Substitutions in an Antibody Fv Against Thioredoxin

The target was thioredoxin from an unclassified Candidatus Fermentibacteria: MALRKISGKELPAVTAVTDRFSLVDFSATWCGPCKMLHPVLEQVSGEMPDWDFYEIDIDQNQSEAAQYGIRGVPTLIVFKGGKEIDRLVGFRDKPSLLTQLQAIAFSAP

The starting Fv, numbered sequentially along each chain, was: VH: QVQLQESGPGLVKPSETLSLTCTVSGYFIDEDNYWNWIRQPFGKGLEWMGYINYKGITNFNPSLKNRVTISRDTSKNQFSLKLSSVTAADTAVYYCARLDPDTGLAYWGQGTTVTVSS VL: DIQMTQSPSSLSASVGDRVTITCRASQDVYNSLNWYQQKPGKAPKLLIYYTNKLQSGVPSRFSGSGSGTDYTFTISSLQPEDIATYFCQQTFWYHPTFGGGTKLEIK

In silico complex, binder last:
């Protein structure tokens, strides 16, 4: 599984899947912590093959970023069935991200 | 090796448009990076005004949103600031700066003072 | 906007002293916090980024720490050339904001 770059217009369609979790990384190329997070997401995506992983550039998708309340980067939003399940704000390393995503999946309705 | 230099009028009348240009050497503004305007009003701290990036995408400080425009001329390797409807509160030192995506605002011009006065 | 409040607004210290400046954000900035030095008549110079990382060429007597809303900048042994105003800057939230500055003088 690979981290897939998408446009904000693609987001509703790719996150509507009811039987899988999707993680969307709201990111920017000016953002140092976002650059640190990218290889972490690549590794996590390989270890969580039953999840889908996406990246959206907020500068190229400003209206969609505002629609989802993105005011700082990086911000990760977890979706299932087209609904936001949770969000994680700021950088975290691979062990922390894996633990947090697993907890979100365990606690989801 | 990257150098930035601000230029433009030092005196602007109230209600007119402040216009400044940053000339960049040692780097092409359309190759990469984010090209910023920051100002420092006298007796106050620094205020980020906005940027234009290597693709021409702009972003502006919401507190200035209806008054600020940032543009570029890639043939001259310059980017420019326009601030409309100025008042005495816009009197400041104006800096152009390059954002290094890994660290921050590492490359600054020397700054230019703009006074808004009748 | 995210307000950055620096303390103190000014301070005096002797050569060799340990100097500490604090910066408080109105909301969590997730360690995306930089420190700048500005000497009179000059542009700011980046010293520290992402809370505690030194910019290339910056002496090791400068350091940063903190998390959440509370951040600290330290000069371990003050030198005469460190006379300047120091600013913090948050870079997490969509538009960056700066602290009001701390003017440092030598006794």
């Amino acid at each position: 599984m690979a981290l897939r770059k998408i446009s904000g217009k693609e987001l509703p369609a790719v996150t509507a899947v009811t039987d899988r979790f999707s993680l969307v990384d709201f990111s920017a190329t000016w953002c140092g912590p976002c650059k640190m997070l990218h290889p972490v997401l690549e590794q996590v995506s390989g270890e969580m093959p039953d999840w889908d992983f996406y990246e959206i550039d907020i500068d190229q998708n400003q209206s969609e970023a505002a629609q989802y309340g993105i005011r700082g980067v990086p911000t990760l939003i977890v979706f299932k069935g087209g609904k936001e399940i949770d969000r994680l704000v700021g950088f975290r390393d691979k062990p922390s991200l894996l633990t947090q995503l697993q907890a979100i999946a365990f606690s989801a309705p | 090796q990257v150098q930035l230099q601000e230029s433009g009028p030092g005196l602007v009348k109230p209600s007119e448009t402040l216009s400044l240009t940053c000339t960049v050497s040692g780097y092409f503004i359309d190759e990469d990076n984010y090209w910023n305007w920051i100002r420092q009003p006298f007796g106050k701290g620094l205020e980020w005004m906005g940027y234009i990036n290597y693709k021409g995408i702009t972003n502006f400080n919401p507190s200035l949103k209806n008054r600020v425009t940032i543009s570029r001329d890639t043939s001259k390797n310059q980017f420019s600031l326009k601030l409309s409807s100025v008042t005495a509160a816009d009197t400041a030192v104006y800096y152009c700066a390059r954002l290094d995506p890994d660290t921050g605002l590492a490359y600054w011009g020397q700054g230019t003072t703009v006074t808004v006065s009748s | 906007d995210i307000q950055m409040t620096q303390s103190p607004s000014s301070l005096s210290a002797s050569v060799g002293d340990r100097v500490t400046i604090t910066c408080r954000a109105s909301q969590d900035v997730y360690n995306s916090l930089n420190w700048y030095q500005q000497k009179p008549g000059k542009a700011p110079k980046l010293l520290i980024y992402y809370t505690n990382k030194l910019q290339s060429g910056v002496p090791s007597r400068f350091s940063g720490s903190g998390s959440g809303t509370d951040y600290t900048f330290t000069i371990s042994s003050l030198q005469p050339e460190d006379i300047a105003t120091y600013f913090c800057q948050q870079t997490f939230w969509y538009h960056p904001t700066f602290g009001g500055g701390t003017k440092l003088e030598i006794k």

Every structure and every effect on binding described here was inferred by computation, and none was observed in an experiment.

The first step combined heavy I57L, in CDR-H2, with light T91K, in CDR-L3. The isoleucine had rested against target Q60, while the threonine only grazed target W30. The pair was predicted to weaken binding severely, so the starting design remained the running best. The variant could not be placed on the target with confidence. A long, charged lysine may have been hard to accommodate near the tryptophan, but the leucine could also have contributed.

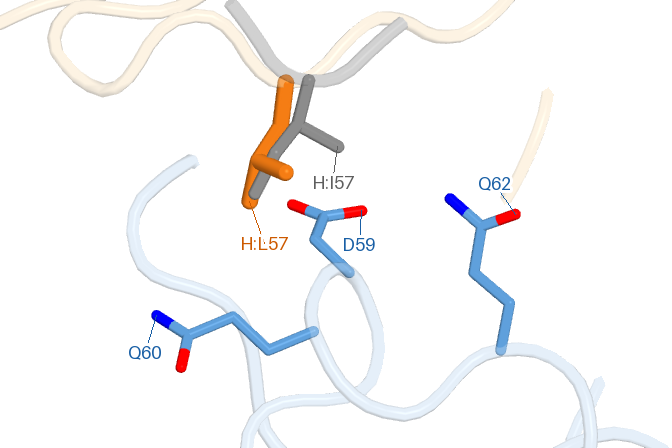
Heavy I57L near target D59, Q60 and Q62, with the old side chain in gray, the new one in orange and target residues in blue. In every panel, a dashed line is a polar contact in that particular model; the text goes by what most predictions agree on, which may be fewer bonds.

The second step made two substitutions in CDR-L3, light W93Y and light P96F. The tryptophan had lain against target R71, and the proline had no lasting contact with the target. Together they were predicted to strengthen binding greatly, and both entered the running best. Light Y93 kept the contact with R71, light F96 reached target W30, and light Q27 gained a hydrogen bond to R71. The phenylalanine plausibly filled unused space beside the target's tryptophan, while the smaller ring at 93 may have let Q27 approach. The gain could not be divided between them.

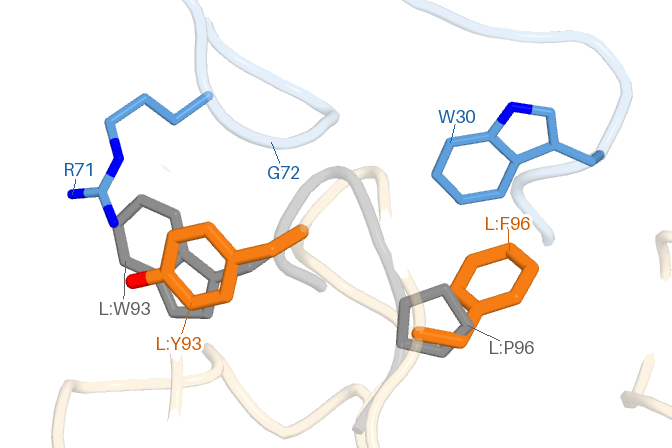
Light W93Y and P96F with target W30, R71 and G72.

Next came heavy N53K in CDR-H2 and light Y30V in CDR-L1. The asparagine had sat at the fringe of target D59, and the tyrosine had covered target V89 and G90. This combination was predicted to be very harmful and was dropped. No reliable model of the complex emerged. Glycine leaves its backbone exposed for a flat ring to lie on, which a short valine might have failed to do. Whatever attraction the lysine had for D59, it did not rescue the pair.

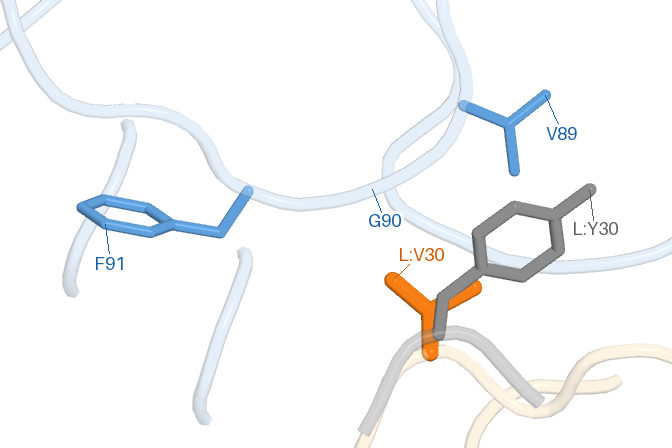
Light Y30V beside target V89, G90 and F91.

The fourth step introduced light Y50N, in CDR-L2, and light F96Q. The tyrosine had leaned on P33 and M36 in a target helix, and the phenylalanine on target W30. Binding was predicted to weaken sharply, leaving the running best unchanged. Again the binder's placement was uncertain. Both substitutions put a polar amide where an aromatic ring had met a largely nonpolar surface, so lost hydrophobic contact at either site was a reasonable explanation.

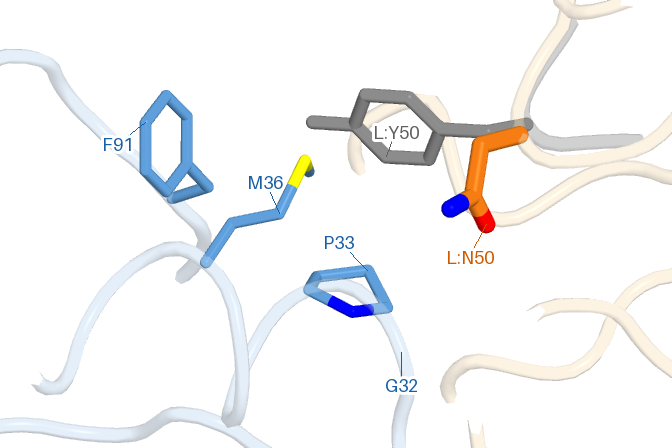
Light Y50N near target G32, P33, M36 and F91.

In the fifth step, heavy P101Q in CDR-H3 accompanied light F92L in CDR-L3. The proline had touched target W30, and the phenylalanine had spread over target G72, V73 and V89. Each also made a hydrogen bond between main chains, the proline with G32 and the phenylalanine with V73. The substitutions were predicted to be harmful and were not kept. Both backbone bonds survived, and the glutamine even added contact with target T29 and a hydrogen bond to target K35. The leucine's nonpolar contacts, however, shrank to V89, and light Q27 lost its bond to R71. Reduced coverage, or a looser loop without proline, may have outweighed the additions.

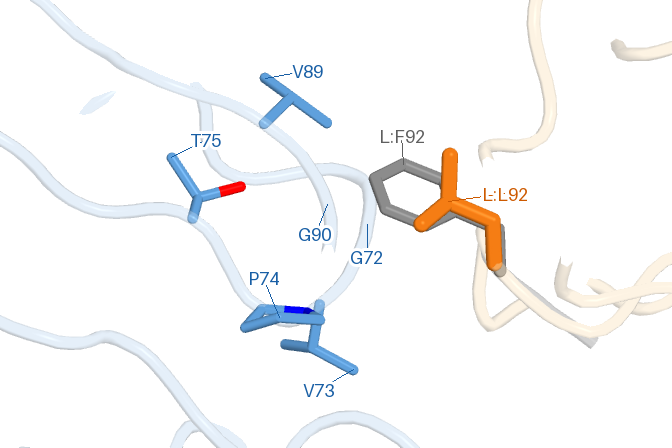
Light F92L among target G72, V73, P74, T75, V89 and G90.

The sixth step replaced two tyrosines, with heavy Y54F in CDR-H2 and light Y94L in CDR-L3. Heavy Y54 had only brushed target T29. Light Y94 had nestled against target W30, I58 and R71, hydrogen bonding to the backbone of I70 and, through its own main chain, to that of R71. The pair was predicted to be helpful and became part of the running best. Heavy F54 remained peripheral. Light L94 gave up the I70 bond but kept the other interactions and reached G72 and V73, while heavy Y34 stopped pressing against target D59. The site around light 94 may have preferred a purely nonpolar side chain, although neither substitution was tested alone.

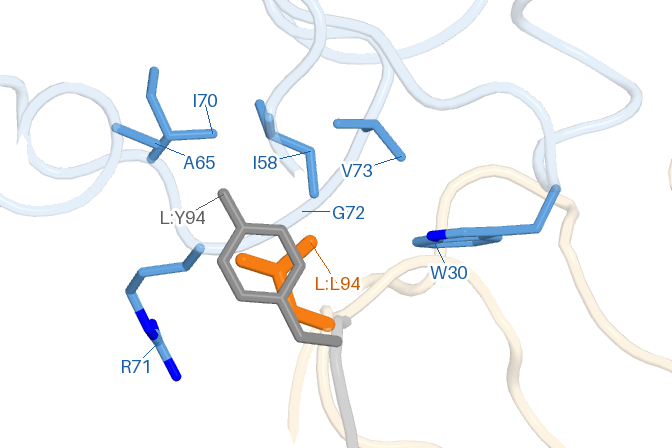
Light Y94L with target W30, I58, A65, I70, R71, G72 and V73.

The seventh step was a single substitution, light Y93F, at the ring lying against target R71. It was predicted to weaken binding, and the tyrosine stayed. Phenylalanine still touched R71, so the contacts did not explain the difference. Since only a hydroxyl had been removed, that group may have suited the polar surroundings of the arginine.

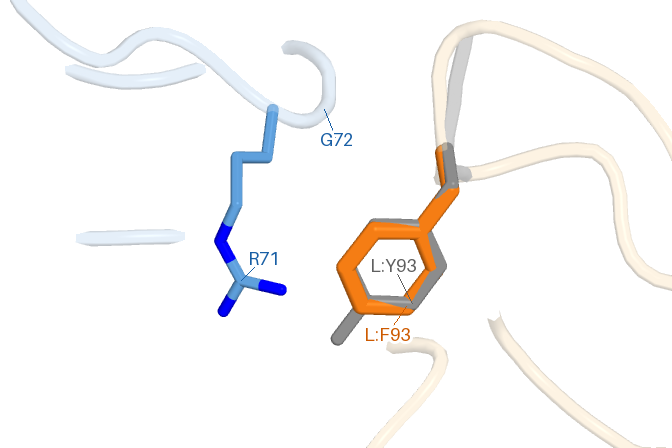
Light Y93F beside target R71 and G72.

Light Y93H followed, together with heavy L99I in CDR-H3. The tyrosine's partner had been target R71, and the leucine's target W30. The result was predicted to be harmful, and neither substitution was carried forward. Both new residues retained those partners, and heavy Y34 regained its close contact with target D59, so no lost interaction accounted for the decline. The smaller histidine ring or the earlier branching of isoleucine might simply have fitted less well.

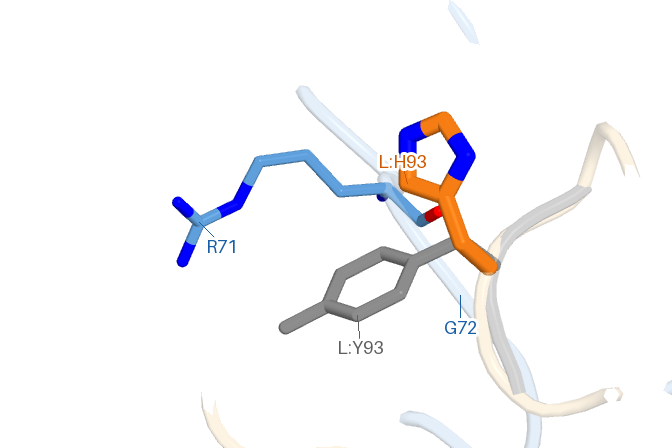
Light Y93H next to target R71 and G72.

The ninth step made heavy Y34V in CDR-H1. This tyrosine had hydrogen bonded to target T29 and D59 and lain against T29 and W30. The substitution was predicted to strengthen binding, and the valine joined the running best. It kept only the contact with W30, but heavy F54 now settled against T29. A smaller side chain may have relieved crowding and let its neighbor close in. Hydrogen bonds at an interface replace bonds to water, so the two that were lost may have been worth little.

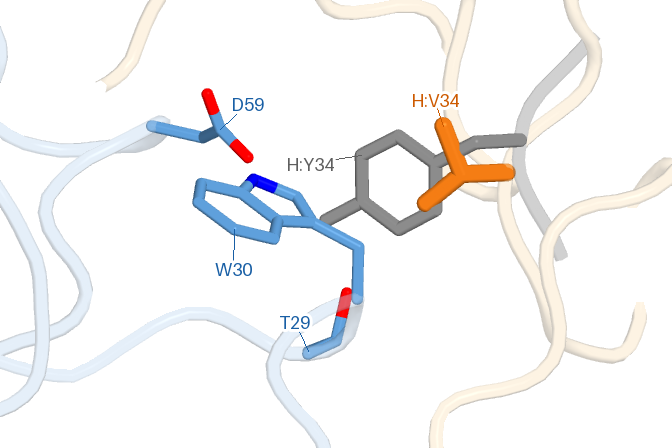
Heavy Y34V with target T29, W30 and D59.

The tenth step paired heavy P101A with light S32Y in CDR-L1. The proline had been touching target W30 and K35 while holding its backbone bond to G32, and the serine had scarcely reached target P33. A large weakening of binding was predicted, and the pair was discarded. The alanine merely skimmed the target, without the G32 bond. The new tyrosine met P33 and hydrogen bonded to the backbone of target F91, but light Y50 lost P33, and heavy D102 fitted less closely against K35. The added ring may have displaced existing contacts just as CDR-H3 lost the support of its proline.

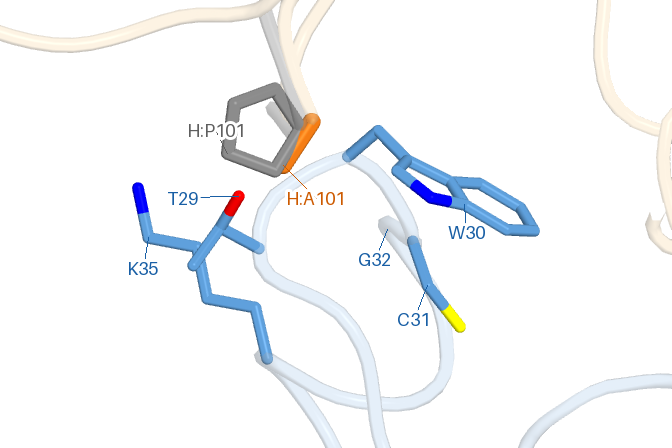
Heavy P101A near target T29, W30, C31, G32 and K35.

In the eleventh step, CDR-H2 received heavy K55S and heavy T58K. The lysine had made marginal contact with target Q60, and the threonine had hydrogen bonded through its backbone to target Q62. These substitutions were predicted to be harmless, but brought no advantage and were not adopted. The serine stayed marginal and the new lysine preserved the Q62 bond. Probably neither side chain mattered much, since one was at the rim and the other position bound through its main chain.

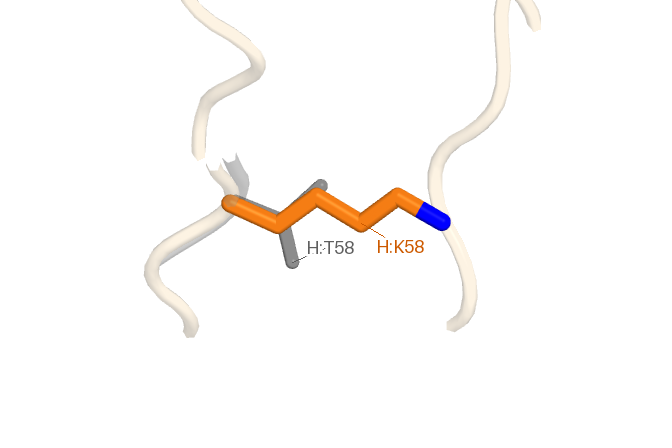
Heavy T58K, with no target residue near enough to be drawn.

The twelfth step revisited light Y93F, now with light L94F. The tyrosine had rested on target R71, and the leucine on target W30, I58, R71 and G72, with a backbone bond to R71. Binding was predicted to be essentially unchanged, so the running best stood. Light F93 still met R71, and F94 kept the leucine's interactions while adding I70 and V73. Because Y93F alone had been predicted to be harmful, the larger residue at 94 may have compensated, though that earlier test preceded heavy Y34V.

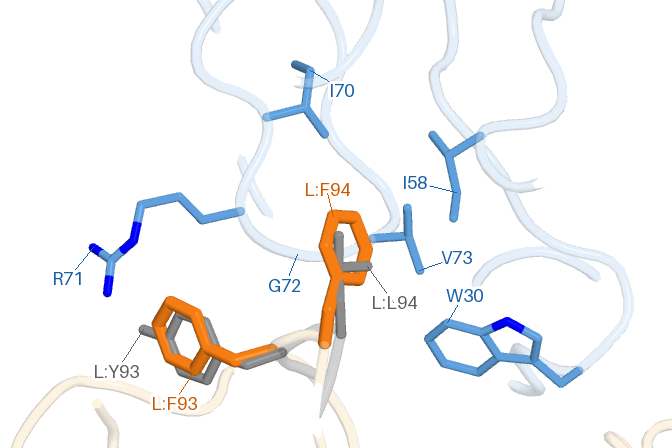
Light L94F and Y93F with target W30, I58, I70, R71, G72 and V73.

Light L94I was then tried alone, replacing the same leucine amid target W30, I58, R71 and G72. It was predicted to be harmless, with no gain, and leucine was retained. Isoleucine lost W30 and G72 but kept I58, R71 and the backbone bond. This suggested that nonpolar character and main-chain position mattered more here than the exact reach of the side chain.

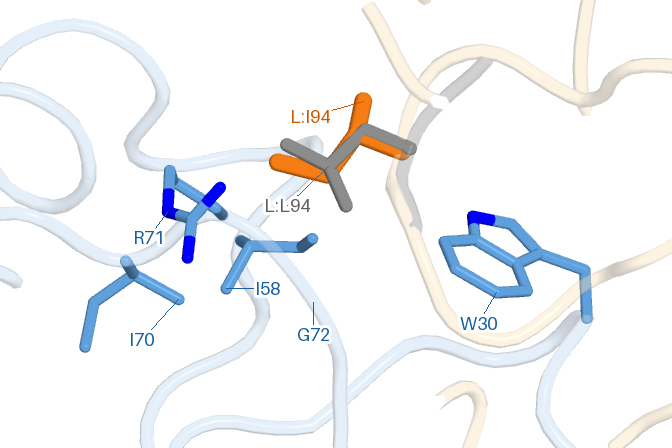
Light L94I among target W30, I58, I70, R71 and G72.

The fourteenth step combined heavy Y51D, in CDR-H2, with light Y30L. Heavy Y51 had both lain against and hydrogen bonded to target W30 and D59, while light Y30 had covered target V89 and G90. The pair was predicted to be strongly harmful and was set aside. The leucine preserved both contacts, but the aspartate had no stable partner. New hydrogen bonds from heavy N59 to target D59 and Q62 did not make up for this. Suspicion therefore fell mainly on position 51, though the leucine was not cleared.

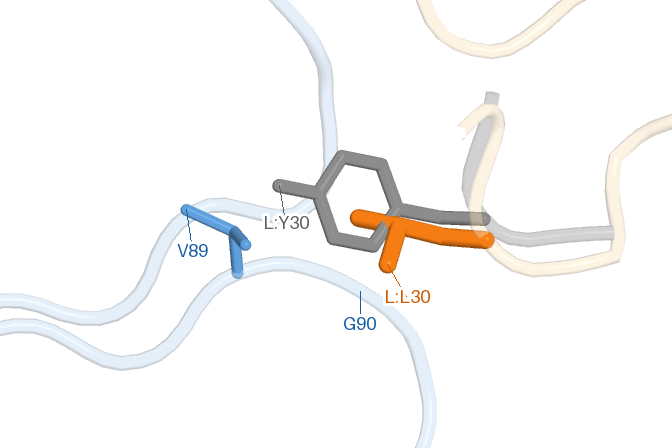
Light Y30L against target V89 and G90.

Heavy Y51E then changed that same partner of target W30 and D59 on its own. It was predicted to weaken binding greatly, and the tyrosine remained. The glutamate brought a negative charge close to target D59, and heavy D102 loosened against target K35, although heavy N59 again formed its two bonds. Both acidic replacements had removed the ring and its hydrogen bonds, which was the likely shared cost, with charge repulsion probably adding to it here.

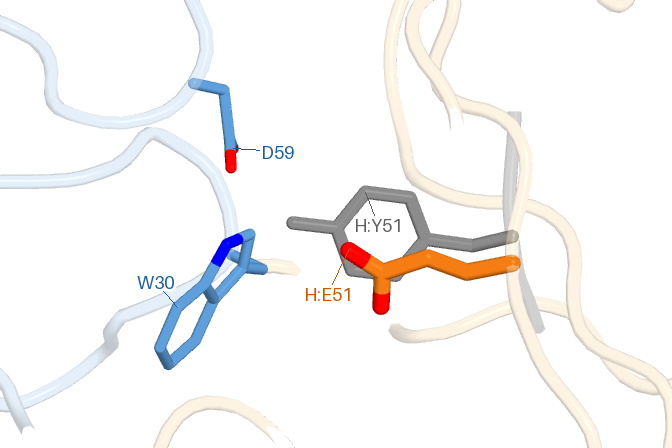
Heavy Y51E near target W30 and D59.

The sixteenth step brought together heavy K55E and light Y30G. The lysine had been at the edge of target Q60, and the tyrosine across target V89 and G90. The substitutions were predicted to be harmful and were left out. The glutamate gained a hydrogen bond to Q60, whereas the glycine made no sustained contact. Uncovering V89 and G90 seemed the likelier cause. Every variant lacking light Y30 had fared worse, though each also carried a second substitution.

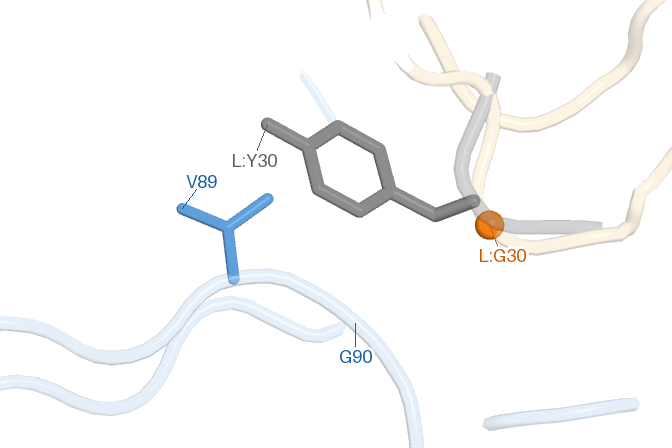
Light Y30G beside target V89 and G90.

The best design overall was the one reached at the ninth step, carrying heavy Y34V and Y54F and light W93Y, Y94L and P96F. It had a confidently modelled interface and was predicted to bind much more strongly than the starting Fv.

Its sequence was: VH: QVQLQESGPGLVKPSETLSLTCTVSGYFIDEDNVWNWIRQPFGKGLEWMGYINFKGITNFNPSLKNRVTISRDTSKNQFSLKLSSVTAADTAVYYCARLDPDTGLAYWGQGTTVTVSS VL: DIQMTQSPSSLSASVGDRVTITCRASQDVYNSLNWYQQKPGKAPKLLIYYTNKLQSGVPSRFSGSGSGTDYTFTISSLQPEDIATYFCQQTFYLHFTFGGGTKLEIK

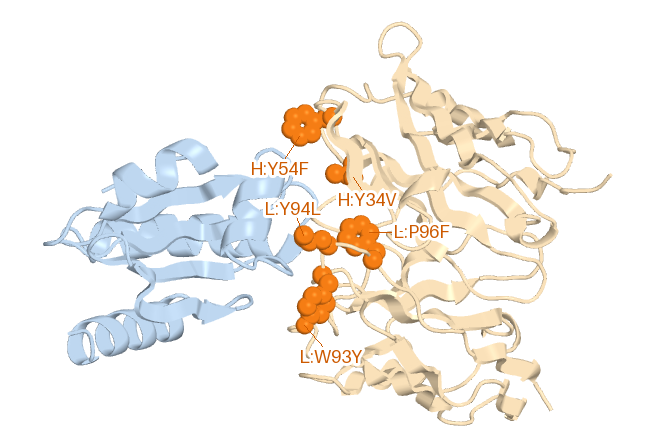
The whole final complex, with the target in pale blue, the binder in pale orange and side chains that differ from the start as orange spheres.

Taken together, the predictions favored surrounding target W30 with hydrophobic side chains: a small one at heavy 34, leucine at heavy 99, proline at heavy 101 and phenylalanine at light 96. Heavy 51 called for tyrosine, which offered both a ring and hydrogen bonding to W30 and D59. Along target R71 to V73, they favored phenylalanine at light 92, tyrosine at light 93 and a nonpolar residue such as leucine or isoleucine at light 94, with the backbone bonds of 92 and 94 intact. The best design also kept light Y30 over target V89 and G90, light Y50 against target P33 and M36, and a salt bridge from heavy D102 to target K35. Heavy 55 and 58 appeared tolerant.

The predictions argued most clearly against an acid at heavy 51. With less certainty, because the substitutions came in pairs, they disfavored replacing heavy P101, shrinking light Y30 or F92, and putting polar amides at light 50 and 96. Extra hydrogen bonds repeatedly failed to rescue variants that had given up a close hydrophobic fit.